Side-chain swaps in a minibinder against a DUF4440 protein

The target is a DUF4440 domain-containing protein from Micromonosporaceae.

Target sequence: MTSAAADGLLSEVSALQAAYCRGVDDRDPDLLRAIVADDVEVVGADGVLRTGAEEFVGLFARYWTSAASPVLHLVSNVEVLGDGDPLAVQALFHSVSRTADDQIVQTWGRYRDLVTRAGHGGLVFAAKRISVVHRR

Starting binder: SEEERLARRQEKLERRIKGLKELAVRAVKEYKEEIRQINASGDSEEEKEKRKRNAKTEVTIKLGFVPRQIKKAKRQLKEVMRRRGILN

Folding the sequences together gives this model.
Amino acid sequence: MTSAAADGLLSEVSALQAAYCRGVDDRDPDLLRAIVADDVEVVGADGVLRTGAEEFVGLFARYWTSAASPVLHLVSNVEVLGDGDPLAVQALFHSVSRTADDQIVQTWGRYRDLVTRAGHGGLVFAAKRISVVHRR
Amino acid sequence: SEEERLARRQEKLERRIKGLKELAVRAVKEYKEEIRQINASGDSEEEKEKRKRNAKTEVTIKLGFVPRQIKKAKRQLKEVMRRRGILN
């Protein structure tokens, strides 16, 4: 893979991760549905495997009803491993929220994802594993 | 056309299976290299064992979707090939 092609791929993957963060932060189920394959596999922080775009979106609907607002996700250290299909992608995340009694809650963790091209040409998640490393 | 869509689908699935296998090979290669580095370290045997358990957990997590995704892609590929036989 050429250096320019690798930079372009990293840029596309980074945009996908940003769309995920925005979809979660803005409580946008249509955006979240748009960035996953119909048969996406997801393992959330609870370790439970869920399959399908509606199961994926439903995970966040339940999260939104239980989570303090607002929530802000930051993604960093995005790495693309390989250049085939699917791509293996890993990243670090940091989320910040404020409870109803004005306390800051922070979570640090990792995304370990498989990413593929959808029929329309854009990147979508084929699989996503969310692991919490630390919470305070 | 339908045949052209099925042909493109078949090629995509074949590339996906190859790509998933390559990801698995890379993950195992990286794990084996980490084990070699642990064995060559000056750590105590207790610390080496702890590091090896952590390395095995990490490669298991990294490979967690790969076998499932290969099996699914192979099933999808078989179905596409069956449909192409019907359409041809």

All structures and changes in binding described here are computed predictions, not measurements.

What does Lys72Pro do in the binder's second helix, where the lysine forms a salt bridge and a backbone hydrogen bond with target Asp39?

Result: The swap is predicted to be damaging. Proline makes no lasting target contact and the binder shifts, probably because the charge pair is gone and proline strains helices. The starting design remains the parent sequence, on which variants are built and against which they are judged.

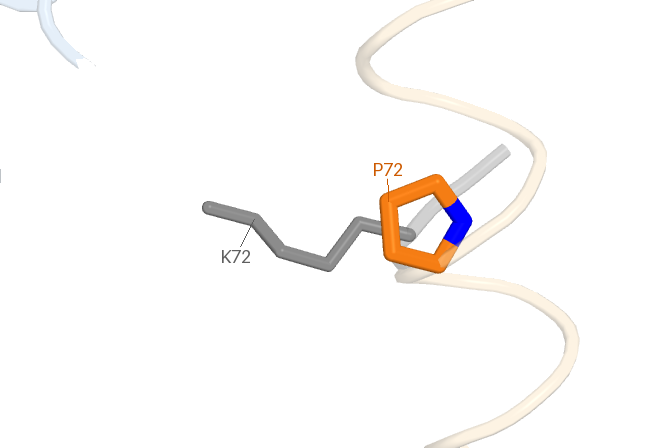
Lys72Pro, with the old binder overlaid on the new pose, old side chain gray, new orange, and no target residue (otherwise blue) near enough to draw. Only one of the repeated predictions is pictured each time, with dashes for its possible hydrogen bonds; a bond that most other predictions lack is treated as absent in the text.

What about Gln76Glu, further along that helix, where the glutamine only grazes target Asp39?

Result: Predicted affinity is lower, and the complex cannot be modelled reliably. Repulsion between the two acids is a tentative explanation.

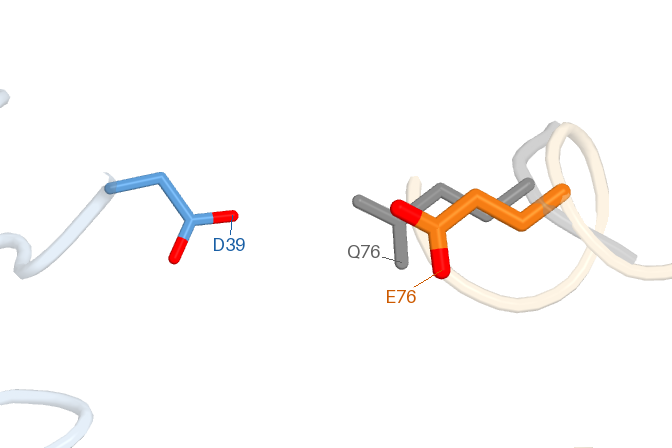
Gln76Glu with target Asp39.

How does Arg16Met fare in the first helix, where the arginine rests on target Asp85 and hydrogen-bonds to target Thr116?

Result: It is predicted to boost binding greatly, and this variant becomes the parent sequence. Methionine lies against target Asp85 and Pro86, while binder Lys12 takes over the Thr116 bond and pairs with Asp85. A flexible nonpolar chain seems to suit this loop, leaving the polar partners to the lysine.

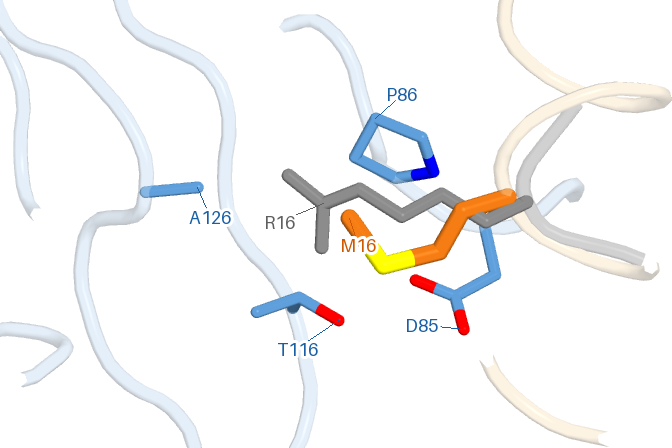
Arg16Met with target Asp85, Pro86, Thr116 and Ala126.

What follows from Arg15Thr with Gln69Asn? The first-helix arginine brushes target Asp85, and the second-helix glutamine hydrogen-bonds to target Glu41 and touches target Leu114.

Result: This is expected to be a much weaker binder. Both replacements keep those contacts, though binder Phe65 trades target Glu41 for Leu114. The contacts do little to explain so large a loss.

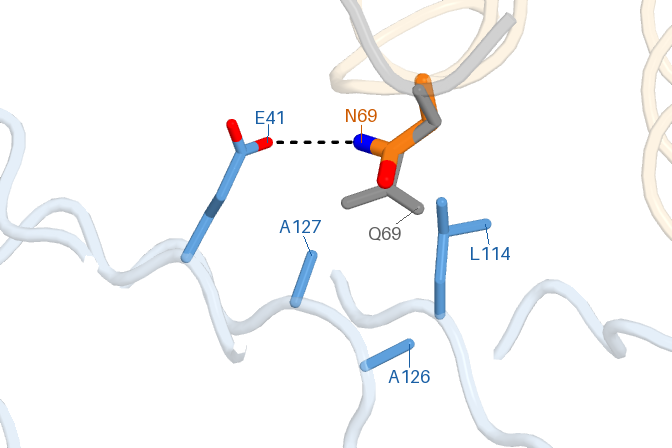
Gln69Asn with target Glu41, Leu114, Ala126 and Ala127.

What happens with Arg68His in the second helix, where the arginine forms a salt bridge with target Glu41 and leans on target Leu49?

Result: The swap is predicted to diminish binding. Histidine keeps only a hydrogen bond to Glu41, probably lacking the charge and reach to do more.

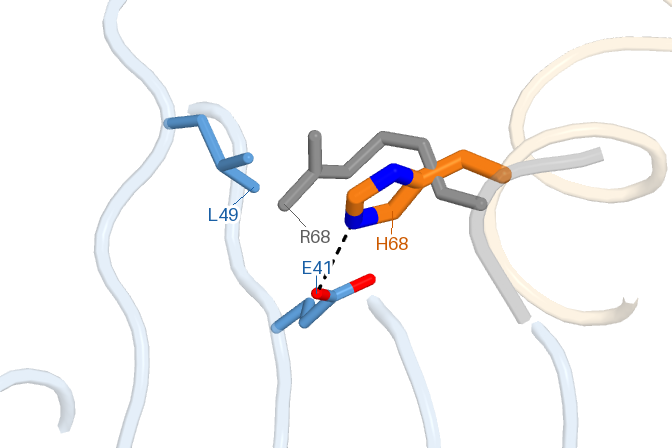
Arg68His with target Glu41 and Leu49.

How do Lys62Phe and Gln69Trp act together in the second helix? The lysine has no lasting target contact, while the glutamine meets target Glu41 and Leu114.

Result: Predicted affinity is far lower. Phe62 reaches target Ala88, and Trp69 keeps the glutamine's partners and adds target Ala126 and Ala127. However, binder Phe65 loses target Glu41 and Lys128. The added bulk may displace existing packing, though neither swap can be singled out.

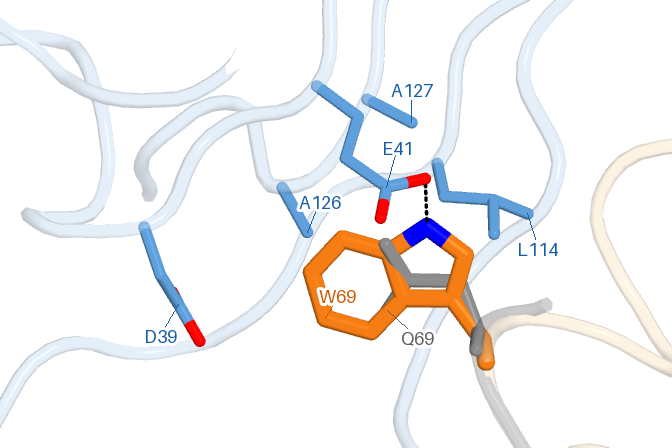
Gln69Trp with target Asp39, Glu41, Leu114, Ala126 and Ala127.

What comes of Lys12Ser with Lys72His? Lys12, in the first helix, engages target Asp85, Thr116 and the Arg117 backbone, and Lys72 pairs with target Asp39.

Result: The pair is predicted to be very damaging, and no trustworthy placement emerges. Losing salt bridges on both helices is a plausible cause.

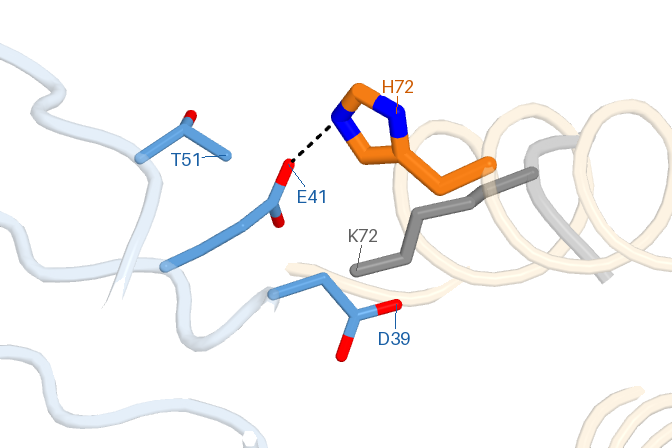
Lys72His with target Asp39, Glu41 and Thr51.

What about Leu23Ile with Lys62Phe? The first-helix leucine touches target Ala88, and the lysine has no steady partner.

Result: This variant is expected to be a much stronger binder and becomes the parent sequence, retaining Met16. Ile23 nestles against target Pro86, Ala88 and Leu114, and Phe62 against target Arg112 and Leu114. Binder Arg26 gains target Leu81, binder Glu58 switches from target Arg112 to Arg129, and binder Lys12 releases target Asp85 and Thr116. Covering nonpolar surface from both helices probably helps, but the credit cannot be divided.

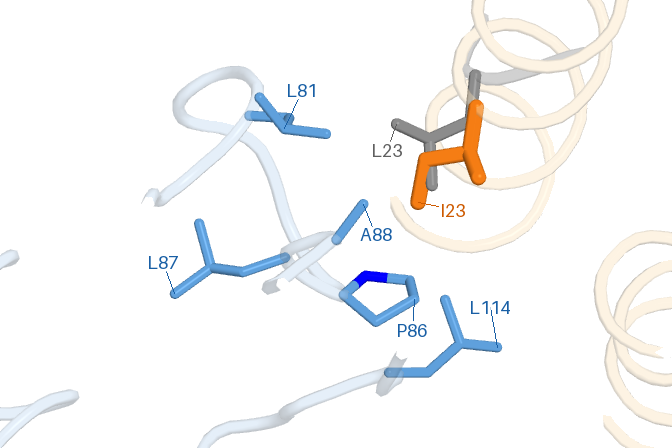
Leu23Ile with target Leu81, Pro86, Leu87, Ala88 and Leu114.

What do Glu58Gln and Arg68His do in the second helix, where the old residues form salt bridges with target Arg129 and Glu41, respectively?

Result: They are predicted to diminish binding sharply. Gln58 hydrogen-bonds to target Arg112 and His68 to Glu41, while binder Ile23 and Phe62 both leave target Leu114. Hydrogen bonds appear to be poor substitutes for these charge pairs, consistent with the earlier Arg68His variant.

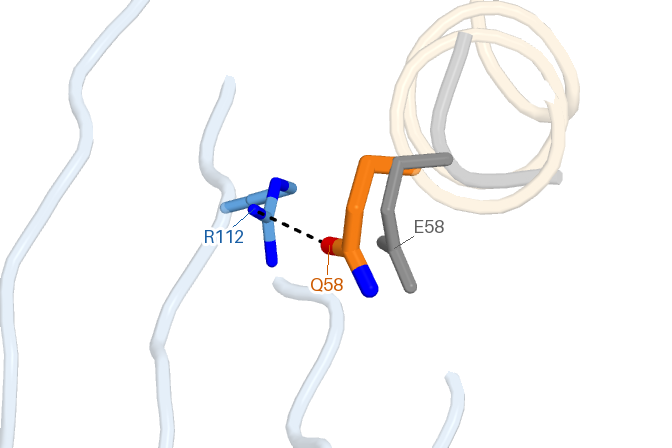
Glu58Gln with target Arg112, the old binder overlaid on the new pose.

How does Arg26Lys with Phe65Leu fare? The first-helix arginine lies on target Leu81, and the second-helix phenylalanine spans target Glu41, Val43, Ala127, Lys128 and Arg129.

Result: Predicted affinity is lower. Lys26 has no lasting contact and Leu65 keeps only Val43. Leucine probably covers less of these strands than a flat ring does, though either swap could contribute.

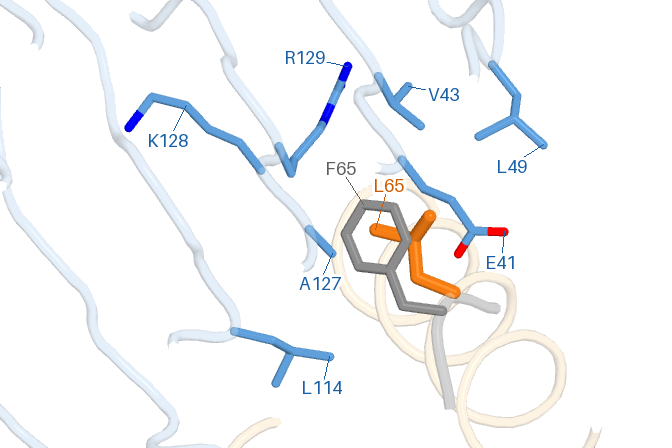
Phe65Leu with target Glu41, Val43, Leu49, Leu114 and Ala127 to Arg129.

And Phe65Trp alone, putting a larger ring on that same patch?

Result: It is predicted to be severely damaging. Tryptophan keeps target Glu41 but otherwise moves to Pro86 and Leu114, and binder Ile23, Ile61 and Arg68 each lose packing. The ring seems too large for the phenylalanine's place.

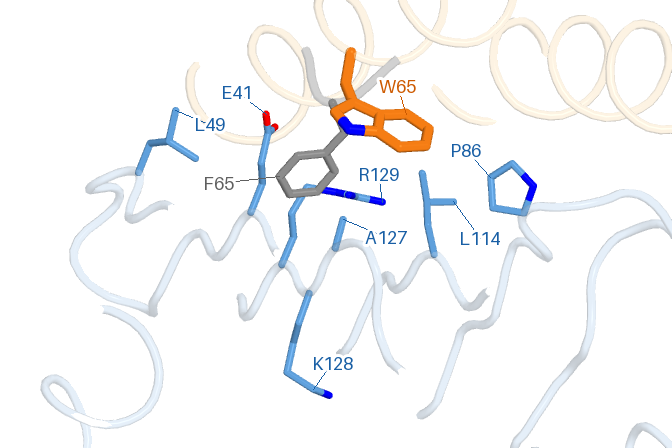
Phe65Trp with target Glu41, Leu49, Pro86, Leu114 and Ala127 to Arg129.

What is the effect of Lys12Asp with Ile23His? The lysine bonds to the backbone of target Arg117, and the isoleucine sits among target Pro86, Ala88 and Leu114.

Result: A far weaker binder is expected. Asp12 holds nothing steadily, while His23 bonds to the Pro86 backbone and keeps Ala88 but loses Leu114. Binder Phe62 also leaves target Arg112. An acid near target Asp85 and a polar ring on a nonpolar patch may both cost something.

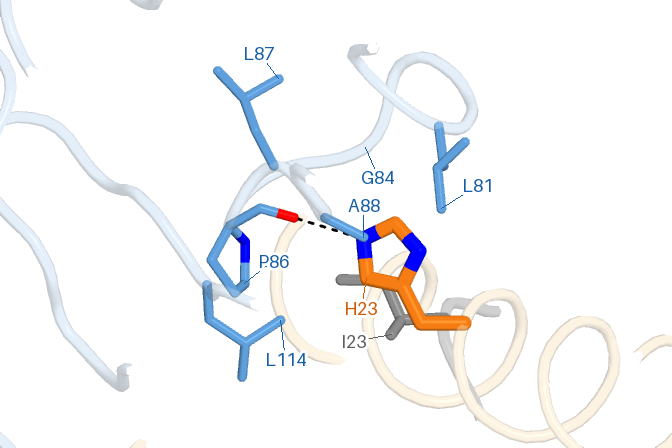
Ile23His with target Leu81, Pro86, Ala88 and Leu114.

What does Ile61Gln do in the second helix, where the isoleucine contacts target Val43 and Arg129?

Result: It is predicted to be tolerated, with essentially no change, and the parent sequence stays. Glutamine keeps only Arg129. Binder Lys12 regains target Asp85 and Thr116, and binder Glu58 bonds to target Ser131, perhaps offsetting the loss.

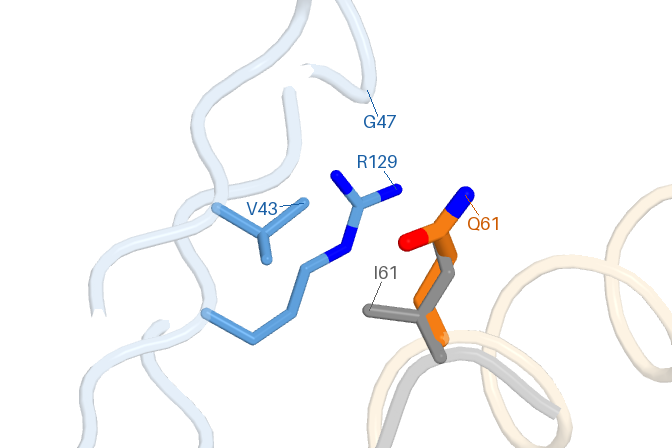
Ile61Gln with target Val43, Gly47 and Arg129.

What about Leu20Tyr, at a first-helix position resting on target Pro86?

Result: The swap is predicted to diminish binding. Tyrosine keeps Pro86 and adds target Leu114, which binder Phe65 now also touches. These gains leave the decline unexplained.

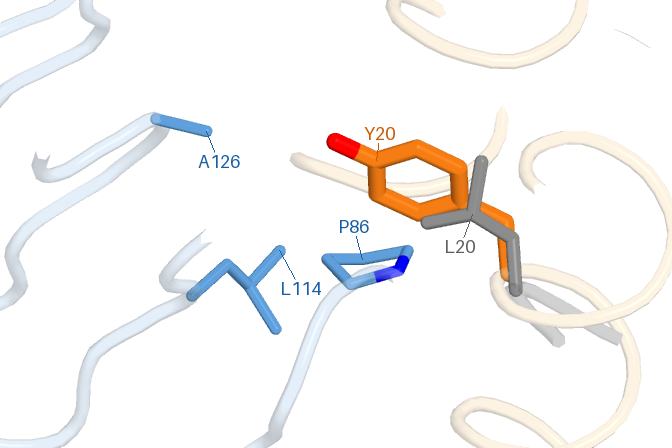
Leu20Tyr with target Pro86, Leu114 and Ala126.

How do Met16Arg and Glu58Thr combine, given that the methionine lies against target Asp85 and the glutamate pairs with target Arg129?

Result: Predicted affinity is much lower, and the binding arrangement is uncertain. The variant undoes an earlier predicted gain and removes a charge pair, and both may matter.

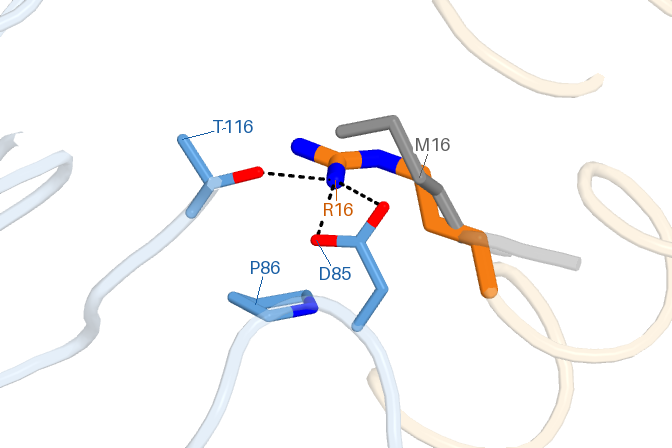
Met16Arg with target Asp85, Pro86 and Thr116.

What happens with Phe62Trp and Phe65Trp? Phe62 covers target Arg112 and Leu114, and Phe65 covers target Glu41, Val43 and Ala127 to Arg129.

Result: The pair is predicted to be highly damaging. Trp62 moves to target Ala127 and Arg129, Trp65 lies on Glu41, Leu114, Ala126 and Ala127, and binder Ile61 and Arg68 lose packing. Crowding is likely, though Phe65Trp fares poorly alone, so the effect of Phe62Trp is unknown.

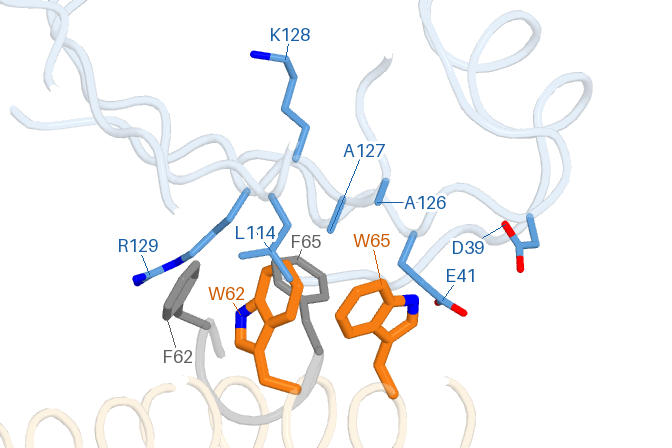
Phe62Trp and Phe65Trp with target Glu41, Leu114 and Ala126 to Arg129.

What does Ile23Arg do where the isoleucine meets target Pro86, Ala88 and Leu114?

Result: This is expected to be a much weaker binder, with no dependable model of the complex. A long, charged side chain presumably suits this nonpolar patch poorly.

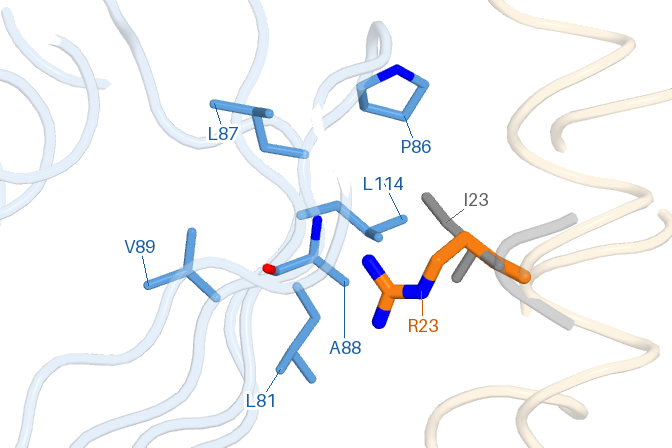
Ile23Arg overlaid on the parent's pose, with target Leu81, Pro86, Ala88 and Leu114.

What comes of Leu20Met with Lys72Leu, where the leucine touches target Pro86 and the lysine pairs with target Asp39?

Result: They are predicted to diminish binding greatly. Met20 keeps Pro86, but Leu72 only skims Asp39. The lost salt bridge is a likely contributor, since every variant replacing Lys72 has lower predicted affinity.

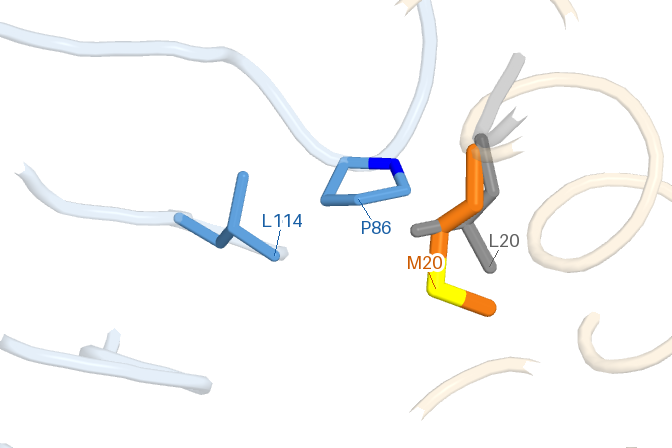
Leu20Met with target Pro86 and Leu114.

The best design overall carries Arg16Met, Leu23Ile and Lys62Phe. Its interface is modelled with confidence, and its predicted affinity is far higher than the starting binder's.

Final binder: SEEERLARRQEKLERMIKGLKEIAVRAVKEYKEEIRQINASGDSEEEKEKRKRNAKTEVTIFLGFVPRQIKKAKRQLKEVMRRRGILN

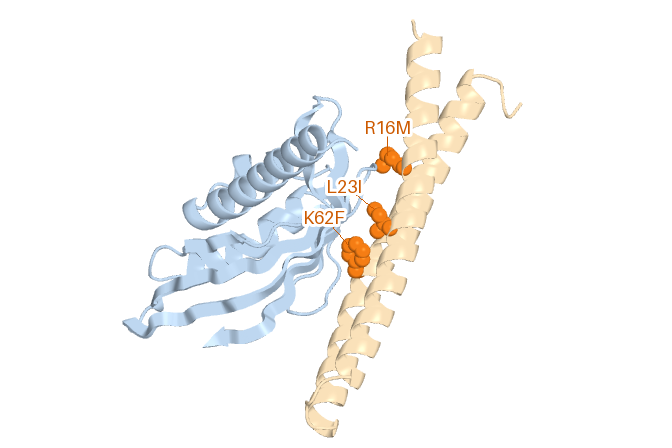
The final complex, with the target pale blue, the binder pale orange and the changed side chains as orange spheres.

For this target, the predictions favor a nonpolar center bordered by complementary charges. The binder's first helix offers Met16 and Leu20 to the target's Asp85–Pro86 loop, and Ile23 to target Pro86, Ala88 and Leu114. Its second helix lays Phe62 on target Arg112 and Leu114, and Phe65 across target Val43 and Ala127 to Arg129. Around these, binder Arg68, Lys72 and Glu58 pair with target Glu41, Asp39 and Arg129, respectively, and binder Lys12 and Gln69 bond to the target backbone, though the evidence for Lys12, Glu58 and Gln69 comes from combined swaps. Binder position 61 accepts isoleucine or glutamine.

The predictions disfavor tryptophan at binder position 65, tyrosine at 20, arginine at 23, an acid at 76, and loss of the positive charges at 68 and 72. Added contacts from a larger side chain do not by themselves signal better predicted binding.